Reading side chain changes in a minibinder against a HEPN domain protein

The surface this binder covers is a helical face of a HEPN domain-containing protein from Sulfolobaceae, along with the loop next to it. It mixes exposed hydrophobic side chains with charged ones. The binder is a helical miniprotein of 71 residues. All structures and binding effects here come from computation, not from measurement.

Target sequence: MDKSLVAAEYLLRARRTLKEAQIAFEDGDLYYTVIRTLDTVENLAKVLLSLRDVFKYDLFWNTALFLNDGSMLEKKLRDLEYRLIPITLINESSLKTPTVVIRNKEAEMLVDEISKILEEVEKIYDEFHD

Starting binder: GIEIGKKLVKLFAPLPRAEAGEILAKTLRIIEPKIAQKILNSVKAYFKEKGLTEEYKDFIDKLEQAVKENQ

Backbone model:
């Protein structure tokens, strides 16, 4: 498995899902903002794991659990994944119409947080390949 | 019911209990207050059903504080 090619693929996916989260937020779709933010977290976790030749993450719903090397960035991703998955579980458990469970301000802060984390992951990816 | 409480406790099972409590508390602070209360009640009901309420007292206390702060 070529770790650089796999990592590059997930970085591209992360940029796409971040864009989708930003668009969802601008459209006022706060639930999809959360969903696409969570997708971005998982894509970014896969970048970091792939650069370390760790590829087991495709087996599980909480990919960032495998981030355990003590990096502050990886702790941020793991914390964020564990903060966001419960929100999806709450909405999936409703048999009625989906309920927005997060305030507009909180959704905006989530997008800002993951945007900054993406920038940090991009630096790591670039430095790894310099 | 206990359904969502059971799912959340299982989700957080791989994490150390203190870390799990801190993170779930963060979620309870940012979601709609009535929903946060329902989640807390579901988690407490699950622990009561399993006879684990006393063992998880500190965990439950963190969640209760988070719901209170969300008000």
């Amino acid at each position: 498995m070529d770790k650089s090619l796999v990592a590059a693929e997930y970085l591209l996916r992360a940029r796409r899902t971040l864009k989708e989260a930003q668009i969802a937020f601008e459209d006022g779709d706060l639930y999809y903002t959360v969903i696409r933010t969570l997708d971005t977290v998982e894509n970014l976790a896969k970048v970091l794991l792939s650069l370390r030749d760790v590829f087991k993450y495709d087996l599980f719903w909480n990919t960032a659990l495998f981030l355990n090397d003590g990096s502050m960035l990886e702790k941020k991703l793991r914390d964020l994944e564990y903060r966001l998955i419960p929100i999806t579980l709450i909405n999936e458990s409703s048999l009625k119409t989906p309920t927005v469970v997060i305030r507009n301000k909180e959704a905006e802060m989530l997008v800002d947080e993951i945007s900054k984390i993406l920038e940090e992951v991009e630096k790591i990816y670039d430095e790894f390949h310099d | 019911g206990i359904e969502i409480g059971k799912k959340l406790v299982k989700l957080f099972a791989p994490l150390p209990r203190a870390e799990a409590g801190e993170i779930l508390a963060k979620t309870l602070r940012i979601i709609e207050p009535k929903i946060a209360q329902k989640i807390l009640n579901s988690v407490k009901a699950y622990f009561k059903e399993k006879g684990l309420t006393e063992e998880y007292k500190d965990f439950i206390d963190k969640l209760e504080q988070a719901v209170k702060e969300n008000q």

Each trial is compared with the parent sequence, meaning the best design up to that point. Changed residues always belong to the binder, and the residues they touch belong to the target.

Trial 1 combines Leu8Val and Glu32Ile. Leu8, in the first helix, rests on the target's Pro86, while Glu32, in a loop, forms a backbone-to-backbone hydrogen bond with Val101. What the pair does, basically, is leave predicted binding about as it was, so the parent stays. Val8 only grazes Pro86 and Leu89. Ile32 keeps the hydrogen bond and lies against Val100, Val101 and Ile102, and the binder's Lys7 picks up a salt bridge to Glu92. Gains and losses may be cancelling.

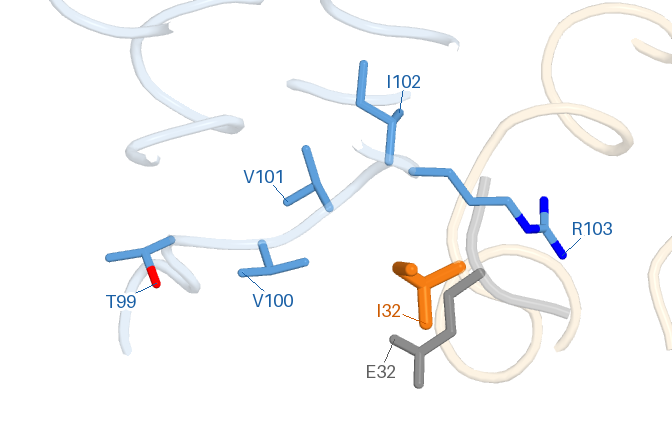
Glu32Ile beside target residues Thr99 to Arg103, with the old side chain gray, the new one orange and the target blue. Each close-up shows one of several predicted models, with close polar atoms joined by dashes; the text follows the consensus of the predictions, so the two can differ.

Trial 2 is Ile23Val, in the second helix, where isoleucine sits against the target's Asp79, Tyr82 and Arg83. The predicted affinity of the variant, set against the parent sequence, comes out behind. No reliable bound arrangement emerges, so there are no new contacts to inspect. Valine is one carbon shorter and probably fills the space less well.

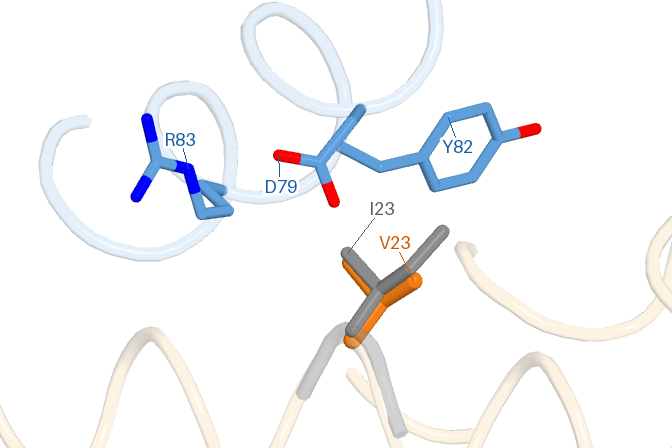
Ile23Val with the target's Asp79, Tyr82 and Arg83.

Trial 3 is Leu15Glu. Leu15 lies in the loop after the first helix and leans on the target's Tyr82. On the matter of this change, predicted binding suffers badly, and the variant cannot be placed on the target with confidence. A carboxylate prefers water, so it is likely a poor substitute for a leucine covering an aromatic ring.

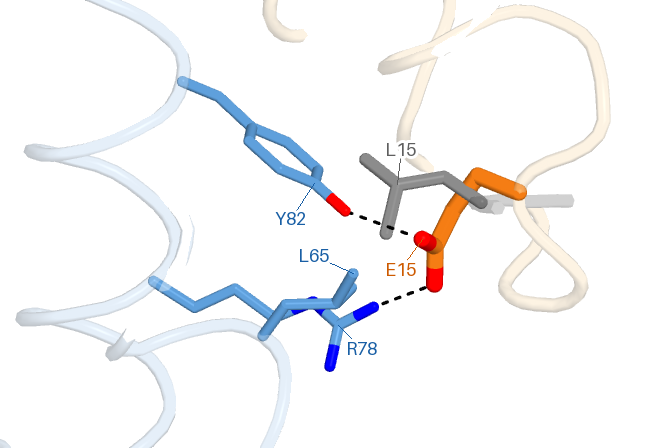
Leu15Glu near the target's Leu65, Arg78 and Tyr82.

Trial 4 pairs Pro16Gln with Glu19Lys. Pro16 is a loop residue with no lasting target contact, and Glu19, in the second helix, makes a salt bridge to Arg78. Once both are made, the modelled interaction is severely undermined, and no trustworthy complex results. Lysine would put a positive charge opposite the arginine, but losing the proline could also loosen the loop, and this trial cannot separate the two.

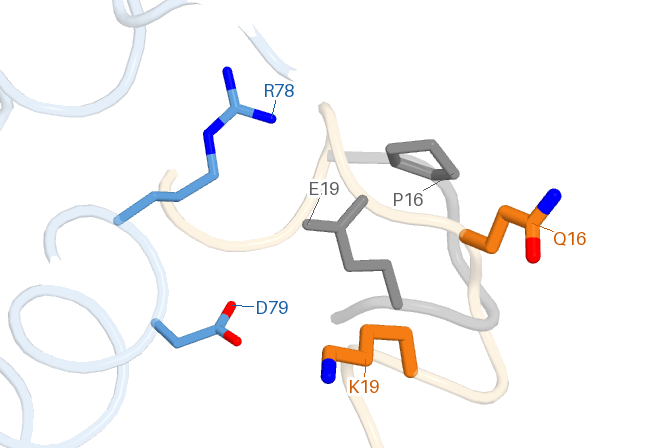
Glu19Lys and Pro16Gln, shown with the target's Arg78 and Asp79.

Trial 5 brings together Phe12Met and Leu15Lys. Phe12, in the first helix, contacts Tyr82 and Pro86, and Leu15 shares that tyrosine. What these changes do, basically, is reduce predicted binding sharply, leaving the binder's position uncertain. Removing a ring and adding a charge plausibly spoils the hydrophobic cover over Tyr82, though neither can be blamed alone.

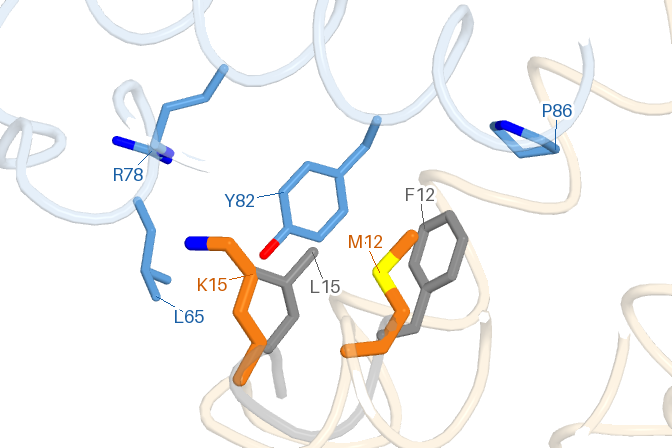
Leu15Lys and Phe12Met among the target's Leu65, Arg78, Tyr82 and Pro86.

Trial 6 is Ile31Arg, at a loop position nestled against the target's Ile87 and Val101. The computed affinity of this variant comes out far behind the parent's, with no dependable binding geometry. Both partners are nonpolar, so a long, charged arginine probably finds neither the room nor the solvation it needs.

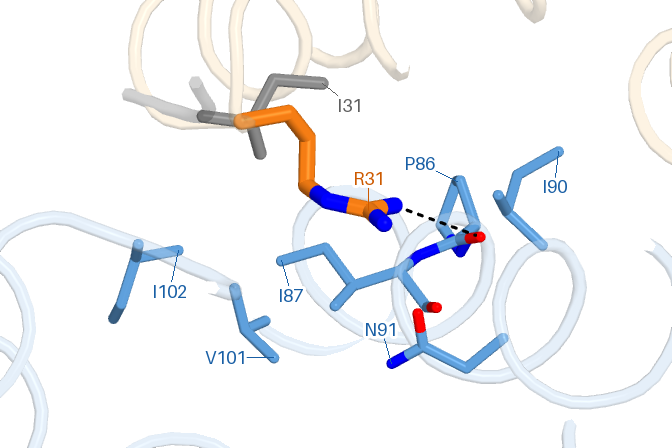
Ile31Arg with the target's Pro86, Ile87, Ile90, Asn91, Val101 and Ile102.

Trial 7 makes Leu8Ala and Leu15Ala, replacing leucines that touch Pro86 and Tyr82 respectively. As for this pair, predicted binding suffers heavily, and the model settles on no convincing complex. Alanine adds no charge, which suggests that simply losing hydrophobic bulk is costly, although the share of each position is unknown.

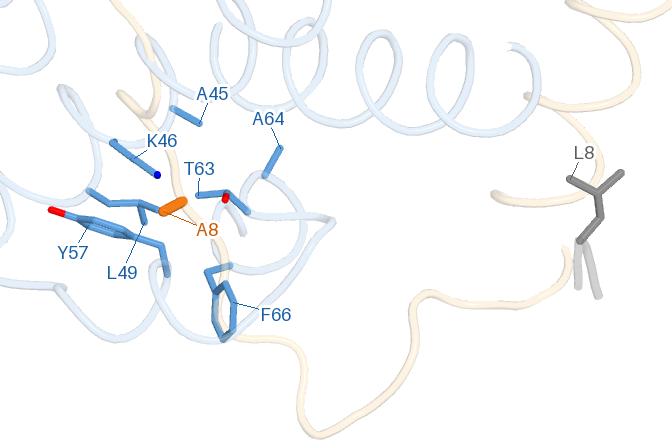
Leu8Ala, with the variant laid onto the earlier design's pose and target residues including Ala45, Lys46, Leu49, Tyr57 and Phe66 drawn.

Trial 8 combines Ile4Leu and Ile39Val. Ile4, in the first helix, meets the target's Leu89 and Ile90, and Ile39, in the third, also meets Ile90. With both made, the predicted interaction is strengthened, and this becomes the parent sequence. Leu4 and Val39 keep the same partners, so the contacts do not explain the gain. A better fit around Ile90 is possible, as is leucine's greater liking for a helix, but neither change can take the credit alone.

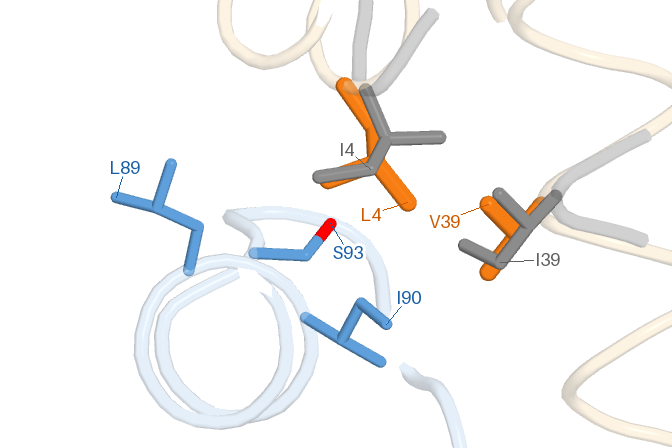
Ile4Leu and Ile39Val around the target's Leu89, Ile90 and Ser93.

Trial 9 is Leu15Pro. In the current parent, Leu15 touches Arg78 as well as Tyr82. What proline does here, basically, is cut predicted binding drastically, and no credible docked structure remains. It has less reach than leucine and constrains the backbone. The glutamate, lysine, alanine and proline variants all give up leucine's nonpolar bulk at Tyr82, which is the simplest common explanation.

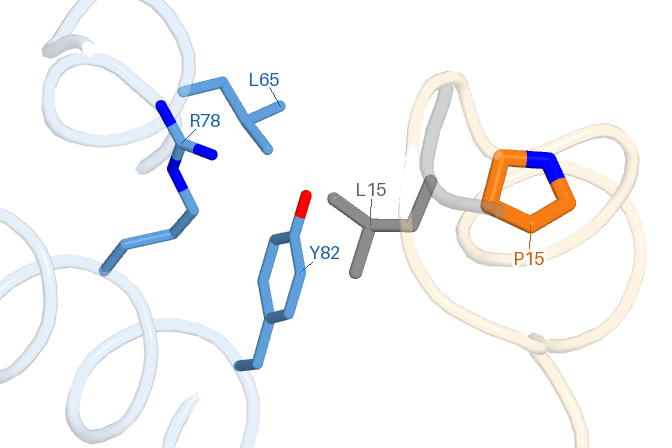
Leu15Pro beside the target's Leu65, Arg78 and Tyr82.

Trial 10 is Ile30Met, at the end of the second helix, where isoleucine contacts the target's Ile102 and Glu106. The predicted affinity of the variant, set against the parent, comes out far ahead, and the change is carried forward. Met30 lies against Arg83, Glu106 and Leu110, and its backbone hydrogen-bonds to that of Arg103. Elsewhere, the binder's Glu19 gains a salt bridge to Lys75 while also nearing the like-charged Asp79. Its Lys26 loses both a salt bridge to Asp79 and a close approach to the positive charge of Arg83. The longer, flexible methionine probably reaches nonpolar surface that a branched isoleucine cannot.

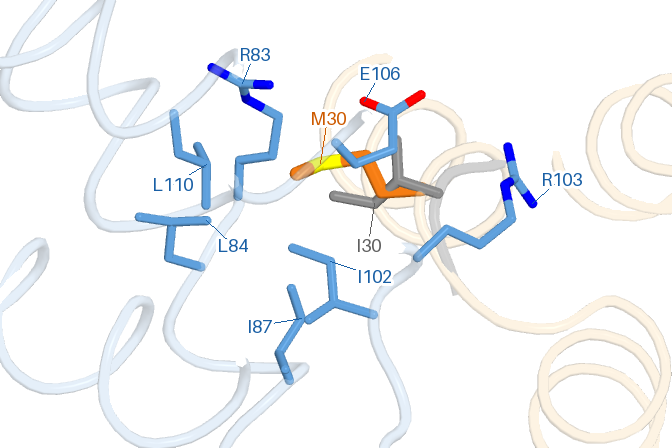
Ile30Met among the target's Arg83, Leu84, Ile87, Ile102, Arg103, Glu106 and Leu110.

Trial 11 pairs Leu8Ile with Pro14Gly. Leu8 rests on Pro86, and Pro14, in the loop, rests on the target's Leu65. On the matter of these changes, predicted binding is essentially unaffected, and the parent is kept. Ile8 still meets Pro86, but Gly14 has no stable partner. The binder's Leu15 gains contact with Arg78 and Met30 loses Leu110, so the interface seems to shift a little at no net cost.

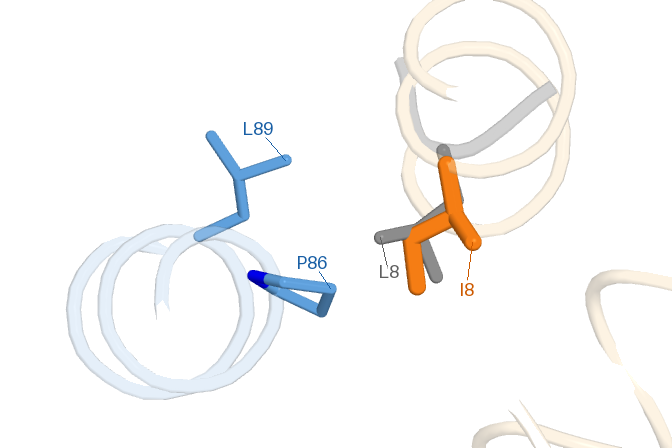
Leu8Ile with the target's Pro86 and Leu89.

Trial 12 is Phe12Met alone, replacing the ring that spans Tyr82 and Pro86. Once it is made, the modelled interaction is undermined. Met12 holds on to Tyr82 but not Pro86, and the binder's Leu8 reaching Leu89 and Lys26 regaining its salt bridge to Asp79 do not make up the difference. A broad, flat ring apparently bridges the tyrosine and proline better than a thin chain.

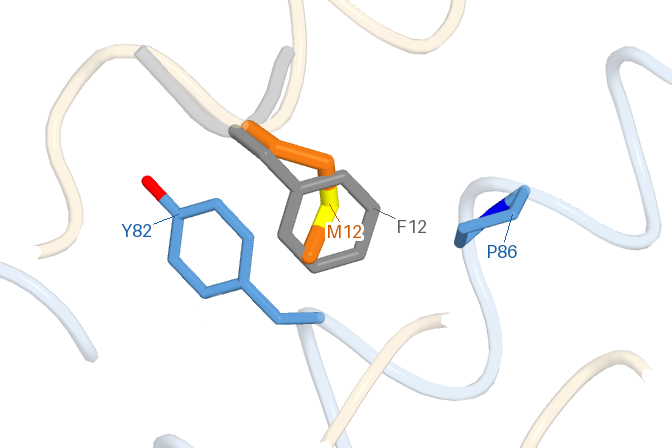
Phe12Met against the target's Tyr82 and Pro86.

Trial 13 is Leu8Ile alone, at the position over Pro86. What it does, basically, is leave expected binding roughly where it was, and it is not adopted. Ile8 merely brushes Leu89, while Leu15 again gains Arg78 and Met30 again loses Leu110. Position 8 appears fairly relaxed about the shape of a branched hydrophobic side chain.

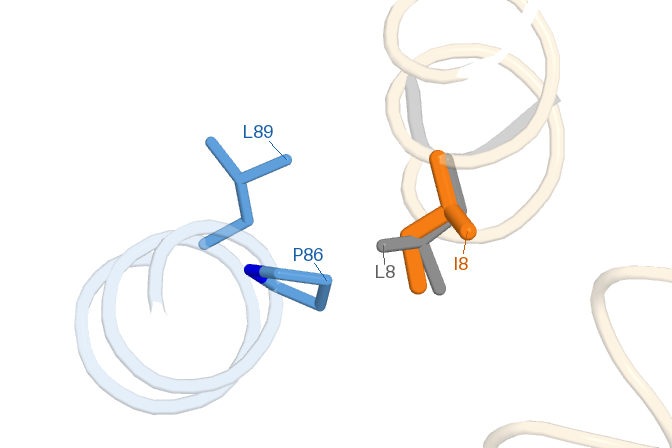
Leu8Ile near the target's Pro86 and Leu89.

Trial 14 is Pro14Gly alone, removing the proline that touches Leu65. The predicted affinity of this variant comes out far behind the parent's. Gly14 makes no lasting contact, and the binder's Ile23 loses Asp79. A floppier loop with less nonpolar surface would be a natural explanation, but the same change shows no net cost alongside Leu8Ile in trial 11. The contacts do not account for that difference, so the proline's value seems to depend on context.

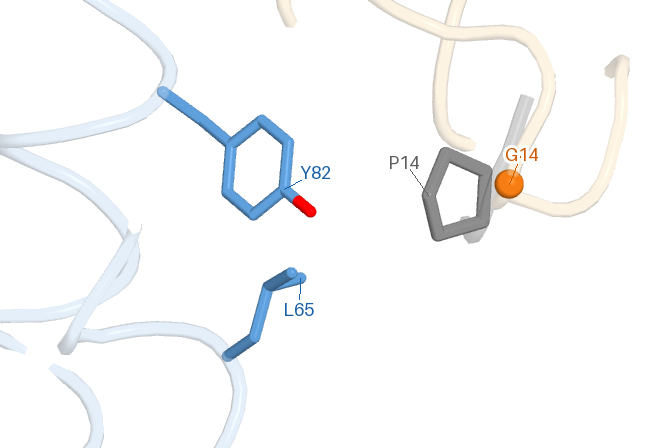
Pro14Gly with the target's Leu65 and Tyr82.

Trial 15 is Ile2Pro, at the start of the first helix, where isoleucine has no regular contact with the target. In this case predicted binding is more or less unaffected, and the parent stays. Pro2 makes no steady contact either, and the first turn of a helix usually accommodates proline well.

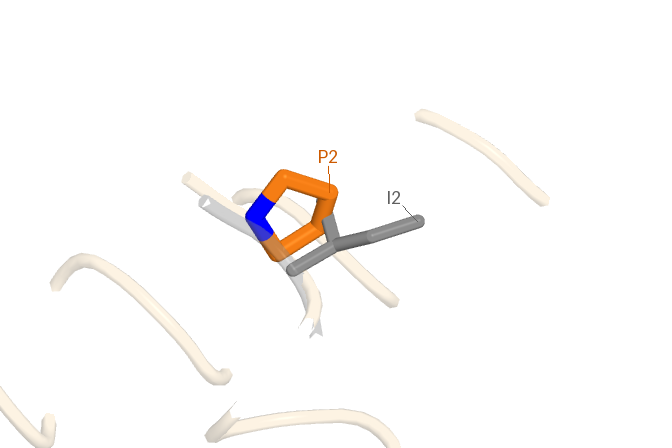
Ile2Pro, with no target residue close enough to be drawn.

Trial 16 is Ala20Gly, at a position in the second helix with no consistent target contact. Once it is made, the computed interaction is strengthened, and the variant becomes the parent sequence. Gly20 also stays clear of the target, and the binder's Arg29 loses a backbone hydrogen bond to Arg103, so the contacts offer no explanation. Removing the methyl group might let the binder's helices settle differently, but that is a guess.

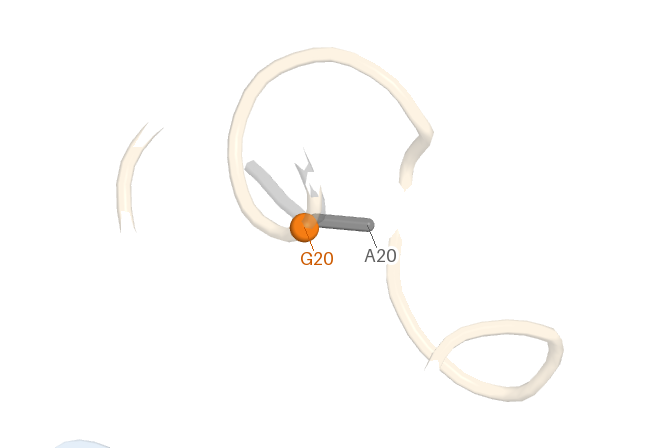
Ala20Gly, with no target residue near enough to appear.

Trial 17 is Glu32Leu, at the loop residue whose backbone bonds to Val101. What this change does, basically, is reduce predicted binding. Leu32 keeps the hydrogen bond but adds no packing, unlike Ile32 in trial 1. It may just leave a greasy side chain in water, where glutamate is more comfortable.

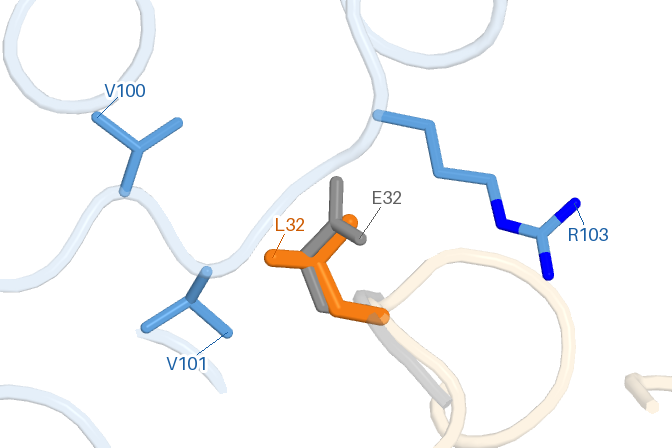
Glu32Leu beside the target's Val100, Val101 and Arg103.

Trial 18 combines Leu4Met and Glu32Met. In this parent, Leu4 touches Leu89, Ile90, Ser93 and Leu95, and Glu32 has its backbone bond to Val101. The modelled affinity of the double variant comes out behind. Met4 keeps Ile90 and Ser93 but loses both leucines, although the binder's Leu8 now reaches Leu89. Met32 retains the backbone bond and leans on Arg103. Poorer packing at position 4 is a plausible cause, but either change could contribute.

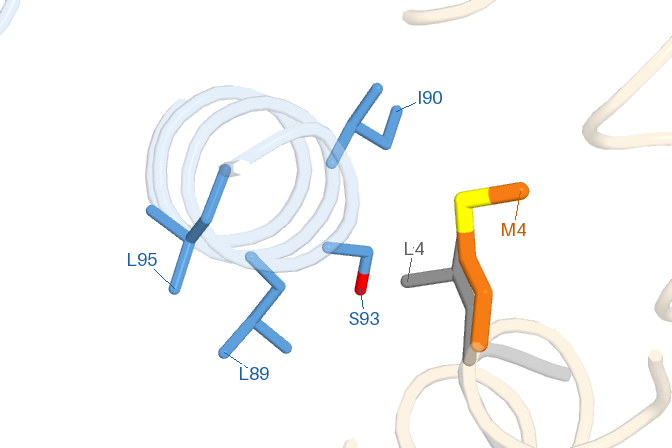
Leu4Met with the target's Leu89, Ile90, Ser93 and Leu95.

Trial 19 is Met30Glu, replacing the side chain that lies against Arg83, Glu106 and Leu110. On the matter of this change, predicted binding suffers greatly. Glu30 forms a salt bridge with Arg83 and keeps the backbone bond to Arg103, but it loses Leu110 and sits close to the negative Glu106. Farther off, the binder's Pro14 loses Leu65, and Asn70 loses a backbone hydrogen bond to Arg103 while Arg29 regains one. The salt bridge probably cannot repay the repulsion and the lost nonpolar contact.

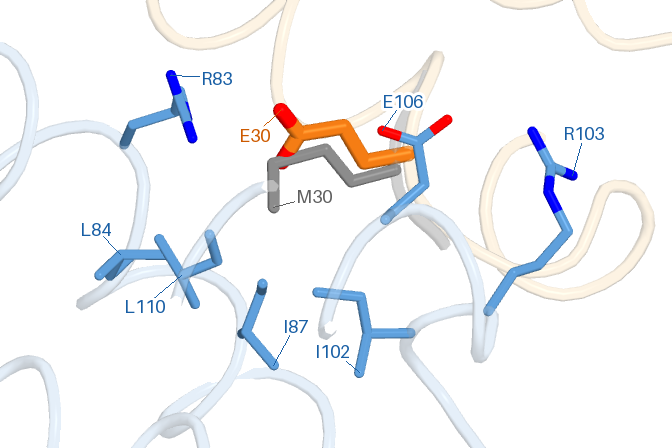
Met30Glu among the target's Arg83, Leu84, Ile87, Ile102, Arg103, Glu106 and Leu110.

The best design overall is the one from trial 16, carrying Ile4Leu, Ala20Gly, Ile30Met and Ile39Val. It is predicted to bind far better than the starting binder, and its interface is modelled with confidence.

Final binder: GIELGKKLVKLFAPLPRAEGGEILAKTLRMIEPKIAQKVLNSVKAYFKEKGLTEEYKDFIDKLEQAVKENQ

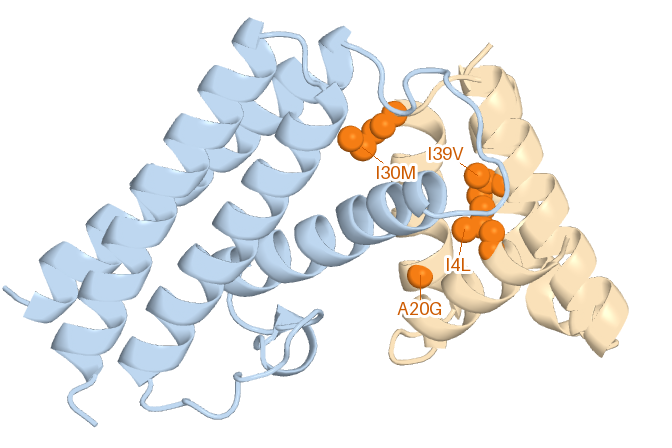
The whole final complex, with the target pale blue, the binder pale orange and the side chains that differ from the start as orange spheres.

What the predictions favor for this target is well-fitted hydrophobic cover along the stretch from Tyr82 to Ile90. On the binder, that means an aromatic ring at position 12 spanning Tyr82 and Pro86, leucine at 15 on Tyr82, isoleucine at 23 against Asp79, Tyr82 and Arg83, and a nonpolar residue at 31 against Ile87 and Val101. Leu4 and Val39 are favored as a pair around Ile90. Position 30 does best with a long, uncharged methionine reaching toward Leu110, while position 8 accepts leucine or isoleucine.

Around that core, the predictions favor keeping Glu19 opposite the target's Lys75 and Arg78, though it is never tested alone, and Glu32 with its backbone bond to Val101. Pro14 is the safer choice in the loop, and Gly20 helps for reasons the contacts do not show. The things to avoid are charges at positions 15, 30 and 31, trimming the side chains that cover Tyr82, and adding hydrophobic groups that have nothing to rest against.